# Reading a minibinder interface through its mutants

The target is a DUF2294 domain-containing protein from a Solirubrobacterales bacterium, possibly just one domain of it.

Target sequence: MSEQNDPGPAQRRSPHAEISNQISRIQSTYYGKGPLRAKTYMQDDLVCCVLEETFTRAEKTLIRRGERESIQRIRRQFQEAVKEEFIGVVEQVTGRKVRAFMSDTDVDNDISVETFLMAEDRTSMEKFEKDAKQTD

Starting binder, 70 residues: MTKEERKEKIRKMRFEVVQELFRVEYLMNKIKKDKNGKNKKEKEKILKELEEIYDKLEPILLKLIDELRQ

Predicted complex (target, then binder):
């Protein structure tokens, strides 16, 4: 038995809030600043964290120069660098494995979307296979 | 070296310079968020030095971007 007085995750924060907080912290450490706002949506096999007002000082300079392609390439490169940490957060909080990670940035609105497609739930697949056989 | 090989090398250098700019911004933000009132003069000196480093790195980023436009 752990001697920690830490209450369970449900008593401190929802899984949504925990994912948002940890992703924001990783982004702050790696990019130099975190987003102004982060919100996580979860439905079935989809986890999506929306980050707003994320651009660093260097990126704002590029935006002023009209360098959209540079922003998108820089963001893709950094997404690859932080991919495993983001996946780790989602897997730990949900208890499920991530099968795909996708990331994109809307430069005009300063919105980034971190999307995780979870591995299929074995129980759901077993039910689907049963239902399909019964209707045949 | 082909034109595309040269551009890819410059894109790699761009990424590395951007990483350094992010790290400098991280350090500046960390010092600004430190609420310890001790050493206020030293913190201000360090922040000024970090701004100077940033100002030296940023033109390199812009030069690399200009090279990619060709």
């Amino acid at each position: 038995m752990s001697e920690q007085n830490d209450p369970g995750p449900a008593q401190r924060r929802s899984p949504h809030a925990e994912i948002s907080n940890q992703i924001s912290r990783i982004q702050s450490t790696y990019y130099g600043k975190g987003p102004l706002r982060a919100k996580t949506y979860m439905q079935d096999d989809l986890v999506c964290c929306v980050l707003e007002e994320t651009f660093t000082r260097a990126e704002k300079t590029l935006i002023r120069r009209g360098e959209r392609e540079s922003i998108q390439r820089i963001r893709r490169q950094f997404q690859e660098a932080v991919k495993e940490e983001f996946i780790g957060v989602v897997e730990q909080v949900t208890g499920r494995k991530v099968r795909a990670f996708m990331s994109d940035t809307d430069v005009d609105n300063d919105i980034s979307v971190e999307t995780f497609l979870m591995a299929e739930d074995r129980t759901s697949m077993e039910k689907f296979e049963k239902d399909a056989k019964q209707t045949d | 070296m082909t034109k595309e090989e040269r551009k890819e090398k410059i894109r790699k250098m761009r990424f590395e310079v951007v990483q350094e700019l992010f790290r400098v911004e991280y350090l500046m933000n960390k010092i600004k968020k430190d609420k310890n009132g001790k050493n206020k003069k030293e913190k201000e000196k360090i922040l000024k030095e970090l701004e100077e480093i940033y100002d030296k790195l940023e033109p390199i980023l812009l030069k690399l971007i200009d090279e990619l436009r060709q």

Two binder helices lie across the site. The first meets target residues T29, Y31, G32 and T56 and a nonpolar patch at I74 and F78. The second runs from target R57 past T61 and L62 to R65 and E67.

Every verdict on binding rests on a predicted score for the interface, and the structures too are computed, not measured. Mutations are always in the binder, and each mutant is compared with the incumbent, the best design so far.

## R14M/F22Y

What comes of R14M/F22Y, both in helix 1? The mutant is far superior by the score and becomes the incumbent. Binder Y22 keeps phenylalanine's packing against target Y31, T56, E59 and F78, and adds a hydrogen bond to E59. M14 gives up a salt bridge to target E69 and a hydrogen bond to S70, but removes a positive charge near R73. Either mutation could explain the gain.

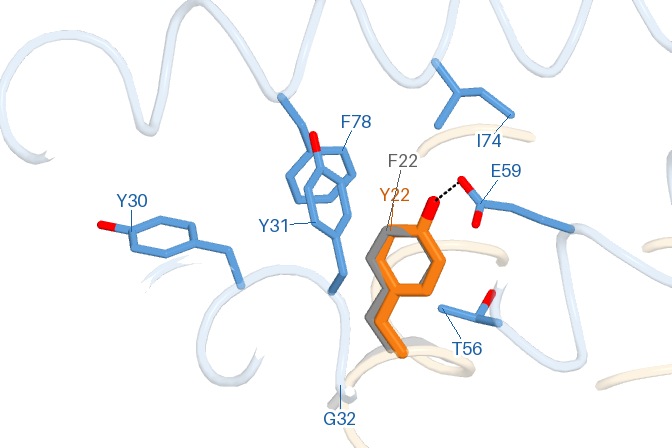
F22Y near target Y31, T56, E59 and F78, with the old side chain gray, the new one orange and target residues blue. In every panel, a dashed line is a polar contact in that particular model; the discussion ignores those that don't recur across predictions.

## E25L/D66Y

Can two acids become bulky and uncharged, as in E25L/D66Y? The mutant is far inferior, with no reliable placement on the target. Binder E25 had hydrogen-bonded to the backbone of target R57, and D66 had paired with target R65. Leucine cannot form that hydrogen bond, nor tyrosine that salt bridge.

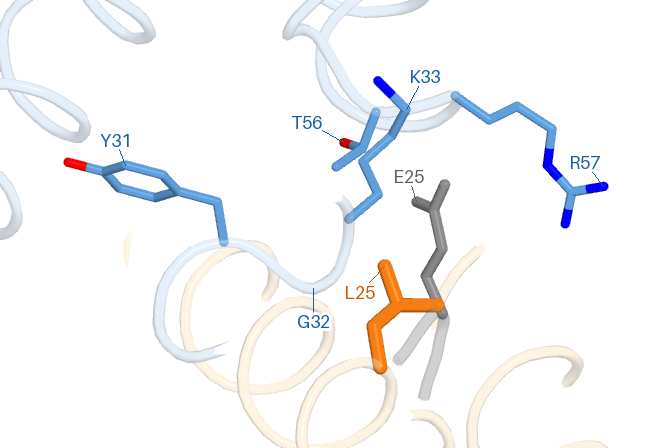
E25L near target G32, T56 and R57.

## Y26L/N29W

How does Y26L/N29W fare, further along helix 1? By the score, it falls far below the incumbent. Binder L26 keeps contact with target G32 but loses T29, and W29 merely grazes G32 where asparagine bonded to its backbone. Binder Y22 also loses packing on target E59 and F78, suggesting the disturbance spreads.

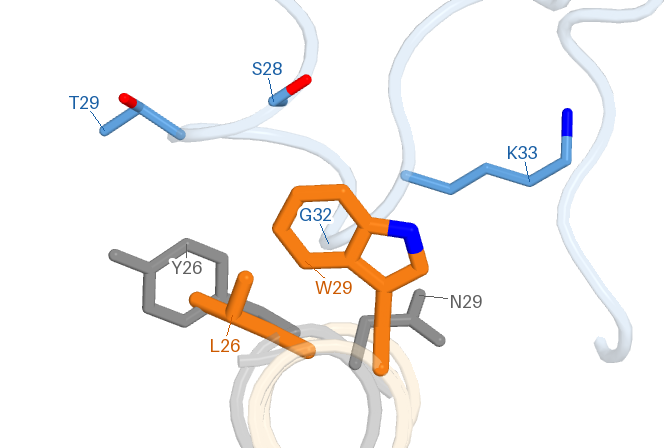
Y26L/N29W near target T29 and G32.

## E25Q/R69H

Is the milder E25Q/R69H tolerated? It too is far inferior. Binder Q25 rests on target G32 instead of T56 and R57. H69 hydrogen-bonds to target E67, but loses arginine's salt bridge there and its bond to the R65 backbone.

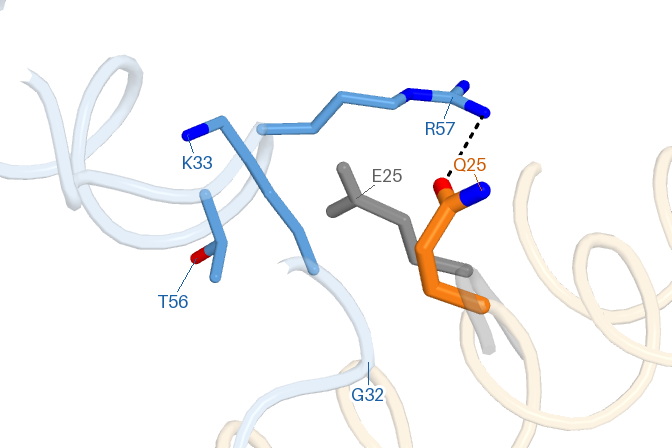
E25Q near target G32, T56 and R57.

## L62R/R69Y

What if a positive charge moves along helix 2, through L62R/R69Y? The score puts this mutant far behind. Binder R62 sits against target R65, like charge against like, while Y69 packs on target E67 without a salt bridge. Both plausibly worsen the charge match.

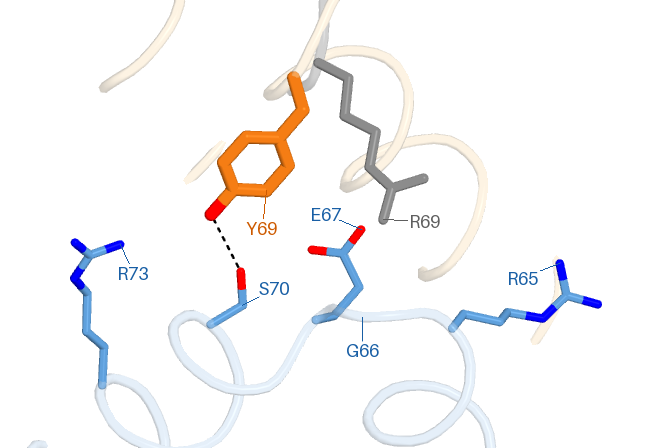
R69Y near target R65, E67 and S70.

## E51R/E58D

And E51R/E58D, reversing one charge and shortening another side chain? The result is far inferior, and the model cannot dock it with confidence. Binder E51 had paired with target R57, which an arginine would probably repel. D58 may be too short for glutamate's hydrogen bond to target T61.

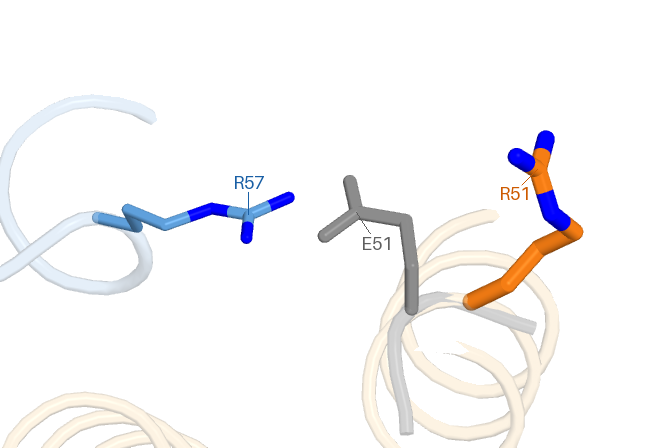
E51R near target R57, with the mutant laid onto the earlier design's pose.

## L61F/I65K

Does helix 2 accept L61F/I65K? The mutant is far inferior by the score and has no dependable pose. Binder L61 and I65 had both packed on target L62. Phenylalanine may crowd that spot, and lysine would bring positive charge close to target R65.

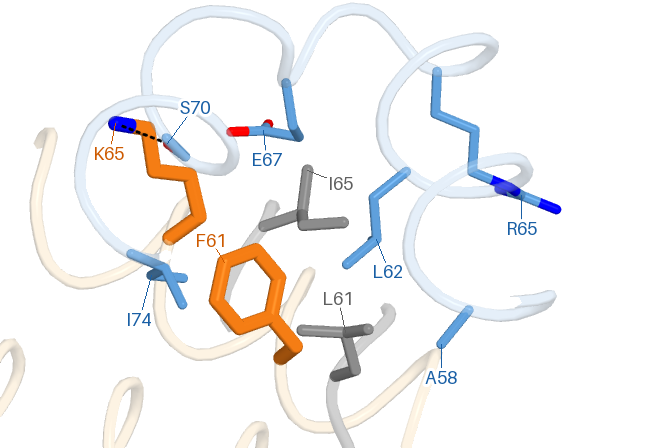
L61F/I65K near target L62, R65 and E67.

## L68V/R69A

What happens when L68V/R69A trims the end of helix 2? The incumbent remains far superior. Binder V68, like leucine, only brushes target E67, whereas A69 makes no lasting contact. Losing arginine's bonds to target E67 and the R65 backbone seems the likelier cost.

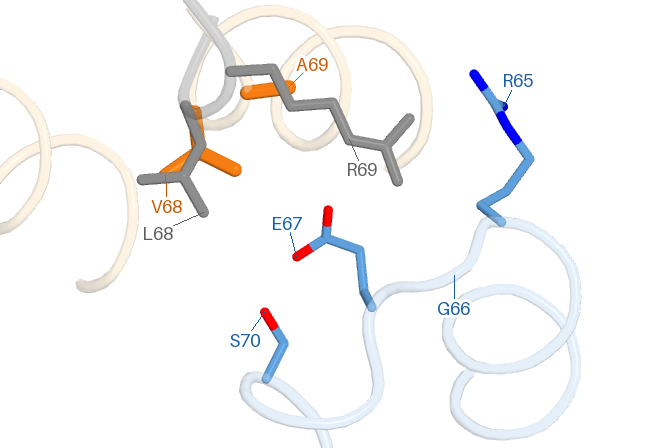
L68V/R69A near target R65, E67 and S70.

## M28Y/E51H

Do the rings of M28Y/E51H suit the site? This mutant is inferior by the score. Binder Y28 loses methionine's faint contact with target R57, and H51 reduces a salt bridge with it to a light touch. Binder E25 stops packing there too, leaving that arginine less well held.

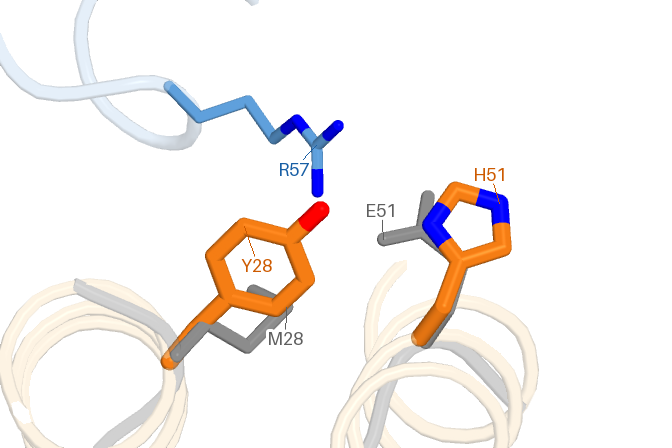
M28Y/E51H near target R57.

## E25Q/M28I

Where does E25Q/M28I land? It comes out inferior. Binder I28 skims target R57 much as methionine did. Q25 hydrogen-bonds to R57 but no longer packs against it or target T56, so a hydrogen bond alone may not replace what glutamate offers.

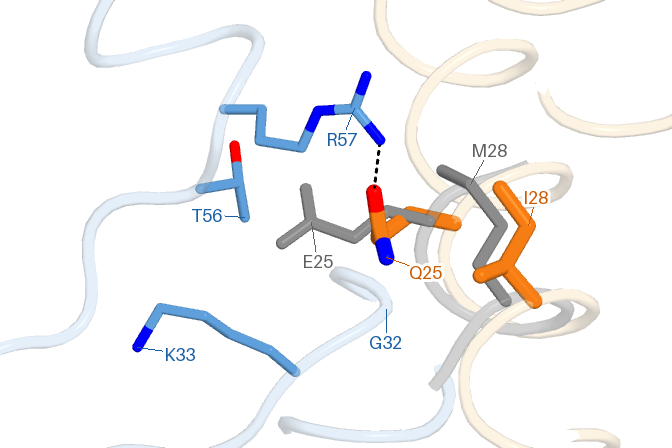
E25Q/M28I near target T56 and R57.

## Y26Q/Y54D

Can two tyrosines give way, as in Y26Q/Y54D? The mutant is far inferior, with its position on the target uncertain. Binder Y26 had covered target T29 and G32, while Y54 had packed on R57 and bonded to the A58 backbone. Smaller polar side chains probably cannot replace that surface.

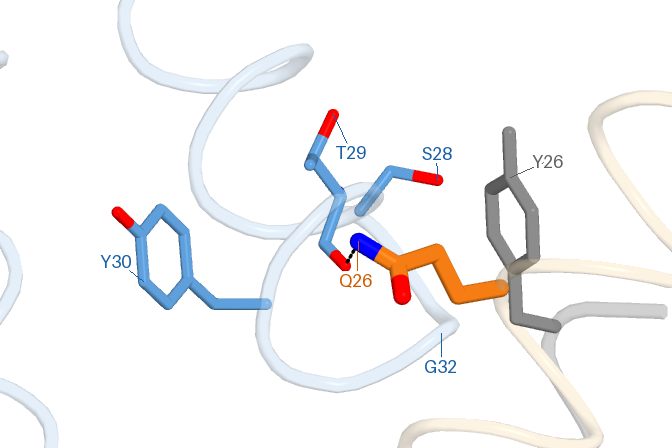
Y26Q near target S28, T29 and G32.

## R11P/L21F

What does R11P/L21F do in helix 1? By the score it is far inferior, and no trustworthy complex emerges. Binder R11 had packed on target R73 despite their like charges, and L21 on target A58. Proline may distort the helix, or phenylalanine may be too large.

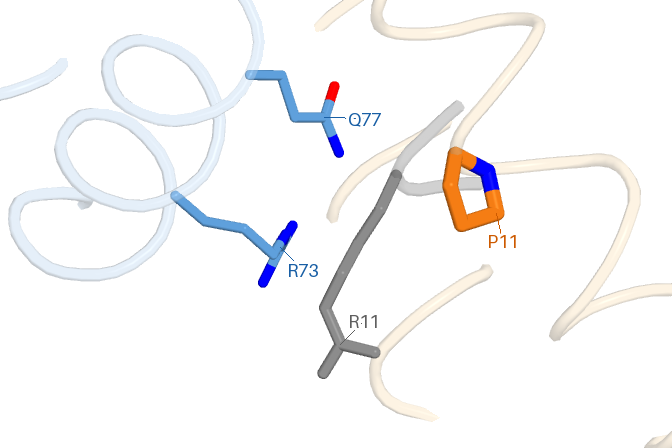
R11P near target R73 and Q77.

## E25D/L62I

Will the conservative E25D/L62I pass unnoticed? It proves inferior. Binder I62 still packs on target R65, and D25 gains a salt bridge with target R57, though it loses the backbone bond. Binder F15, Q19 and Y22 all lose their packing on target F78, hinting that helix 1 shifts.

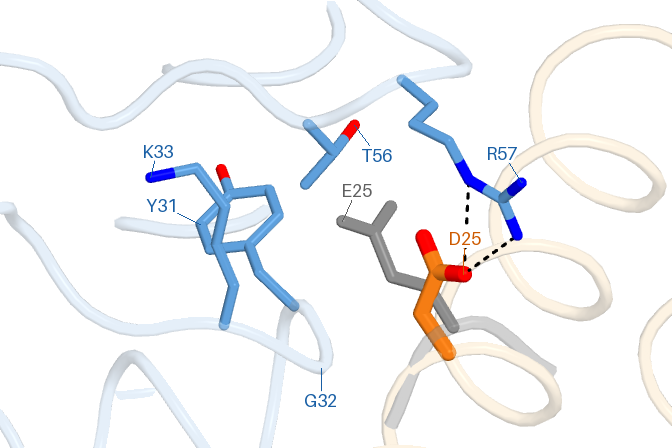
E25D near target T56 and R57.

## F15Y/M28Q

What about the added polarity of F15Y/M28Q? The score is far inferior, and the model finds no convincing fit. Binder F15 had packed on target I74, Q77 and F78, while M28 hardly reached the target. A hydroxyl may suit that largely nonpolar patch poorly, though the mutations are not separated.

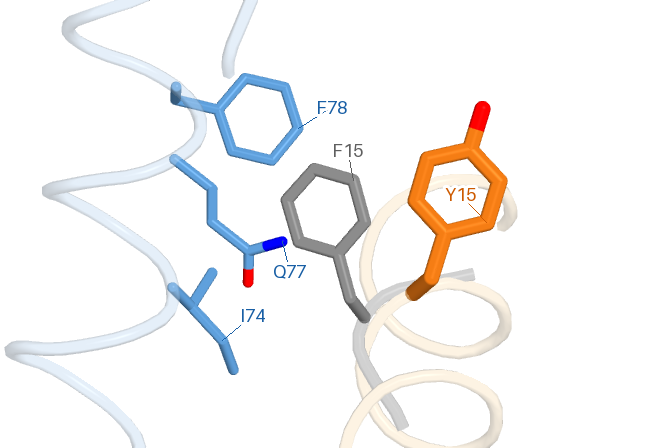
F15Y near target I74, Q77 and F78, with the mutant laid onto the earlier design's pose.

## E58Q/L68F

How does E58Q/L68F compare? It trails by a wide margin. Binder Q58 touches target T61 without the hydrogen bond, and binder R69 loses its bond to the target R65 backbone. New contacts, including binder F68 on target R73 and a hydrogen bond from binder R11 to target Q77, apparently do not compensate.

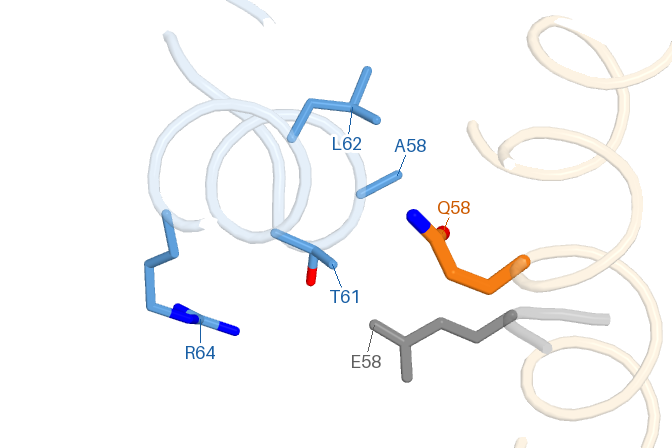
E58Q near target A58, T61 and L62.

## Y22F/Y54R

What follows from Y22F/Y54R? The mutant is far inferior by the score. Binder F22 still packs well but cannot hydrogen-bond to target E59. R54 loses the bond to the target A58 backbone and sets a positive charge beside R57. Binder E51 loses its salt bridge to that arginine, and E58 leaves target T61 to pair with it instead.

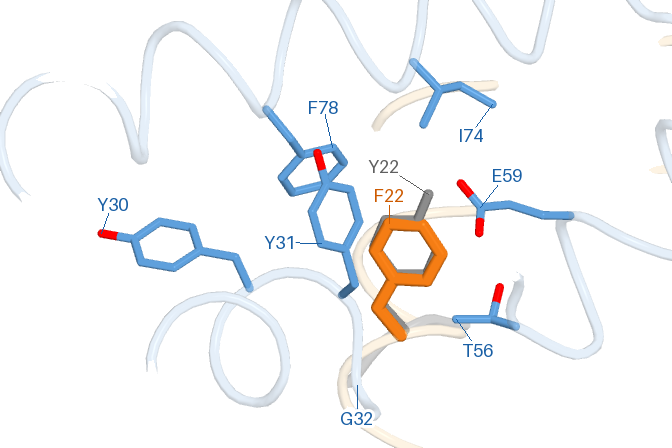
Y22F near target Y31, E59, I74 and F78.

## Y26Q/N29Q

Do the two glutamines of Y26Q/N29Q serve? The pair is far inferior to the incumbent. Binder Q26 gains a hydrogen bond to the target T29 backbone, but the longer Q29 loses asparagine's bond to target G32. Binder E25 also lets go of target T56 and the R57 backbone, suggesting this stretch needs precise side-chain lengths.

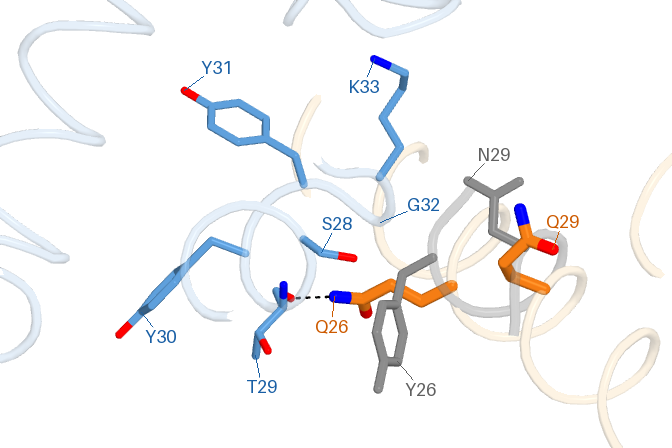
Y26Q/N29Q near target T29 and G32.

## Q19S/L68K

What does Q19S/L68K bring, with one mutation in each helix? It is superior by the score and becomes the incumbent. Binder K68 turns a glancing contact with target E67 into a salt bridge. S19 largely withdraws from target F78, while binder Y22 gains packing on target I74 and binder R23 bonds to the target T29 backbone. The charge pair and a resettled helix 1 may both contribute.

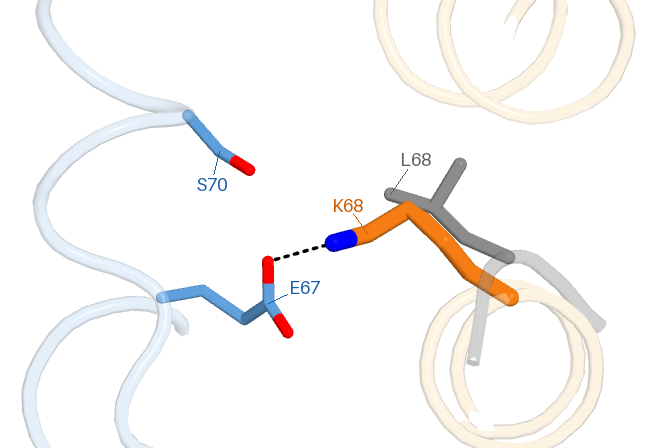
L68K near target E67 and S70.

## The resulting design

The best design carries R14M/Q19S/F22Y/L68K. It is far superior to the start by the score, and its interface is predicted with confidence.

Final sequence: MTKEERKEKIRKMMFEVVSELYRVEYLMNKIKKDKNGKNKKEKEKILKELEEIYDKLEPILLKLIDEKRQ

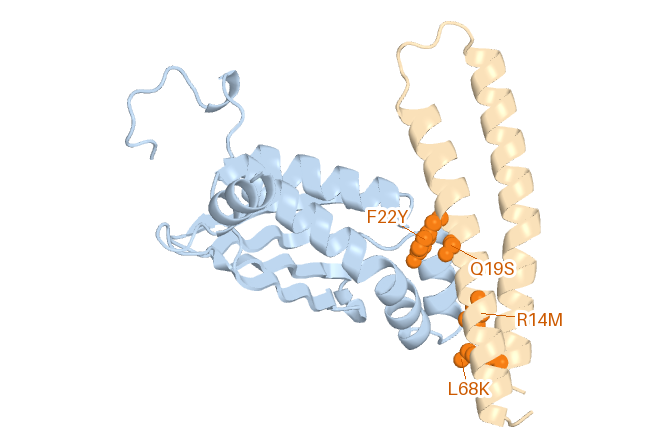
The final complex, with the target pale blue, the binder pale orange and side chains that differ from the start as orange spheres.

## What this target wants

Because the mutations come in pairs, preferences at single positions remain inferences. In binder helix 1, the predictions favor phenylalanine at 15 and tyrosine at 22 over target I74 and F78, with the tyrosine also bonding to target E59. They favor binder E25, Y26 and N29 against target T56, R57, T29 and G32. An uncharged residue at binder 14 and a small one at 19 accompany the gains.

In helix 2, they favor binder E51 and Y54 around target R57, and binder E58 bonding to target T61. Aliphatic side chains at binder 61, 62 and 65 cover target L62 and R65. Binder D66 pairs with target R65, and binder K68 and R69 with target E67.

The predictions disfavor adding positive charge beside target R57 or R65, giving up hydrogen bonds to the target's backbone, putting proline in helix 1, and stripping aromatic rings from the interface.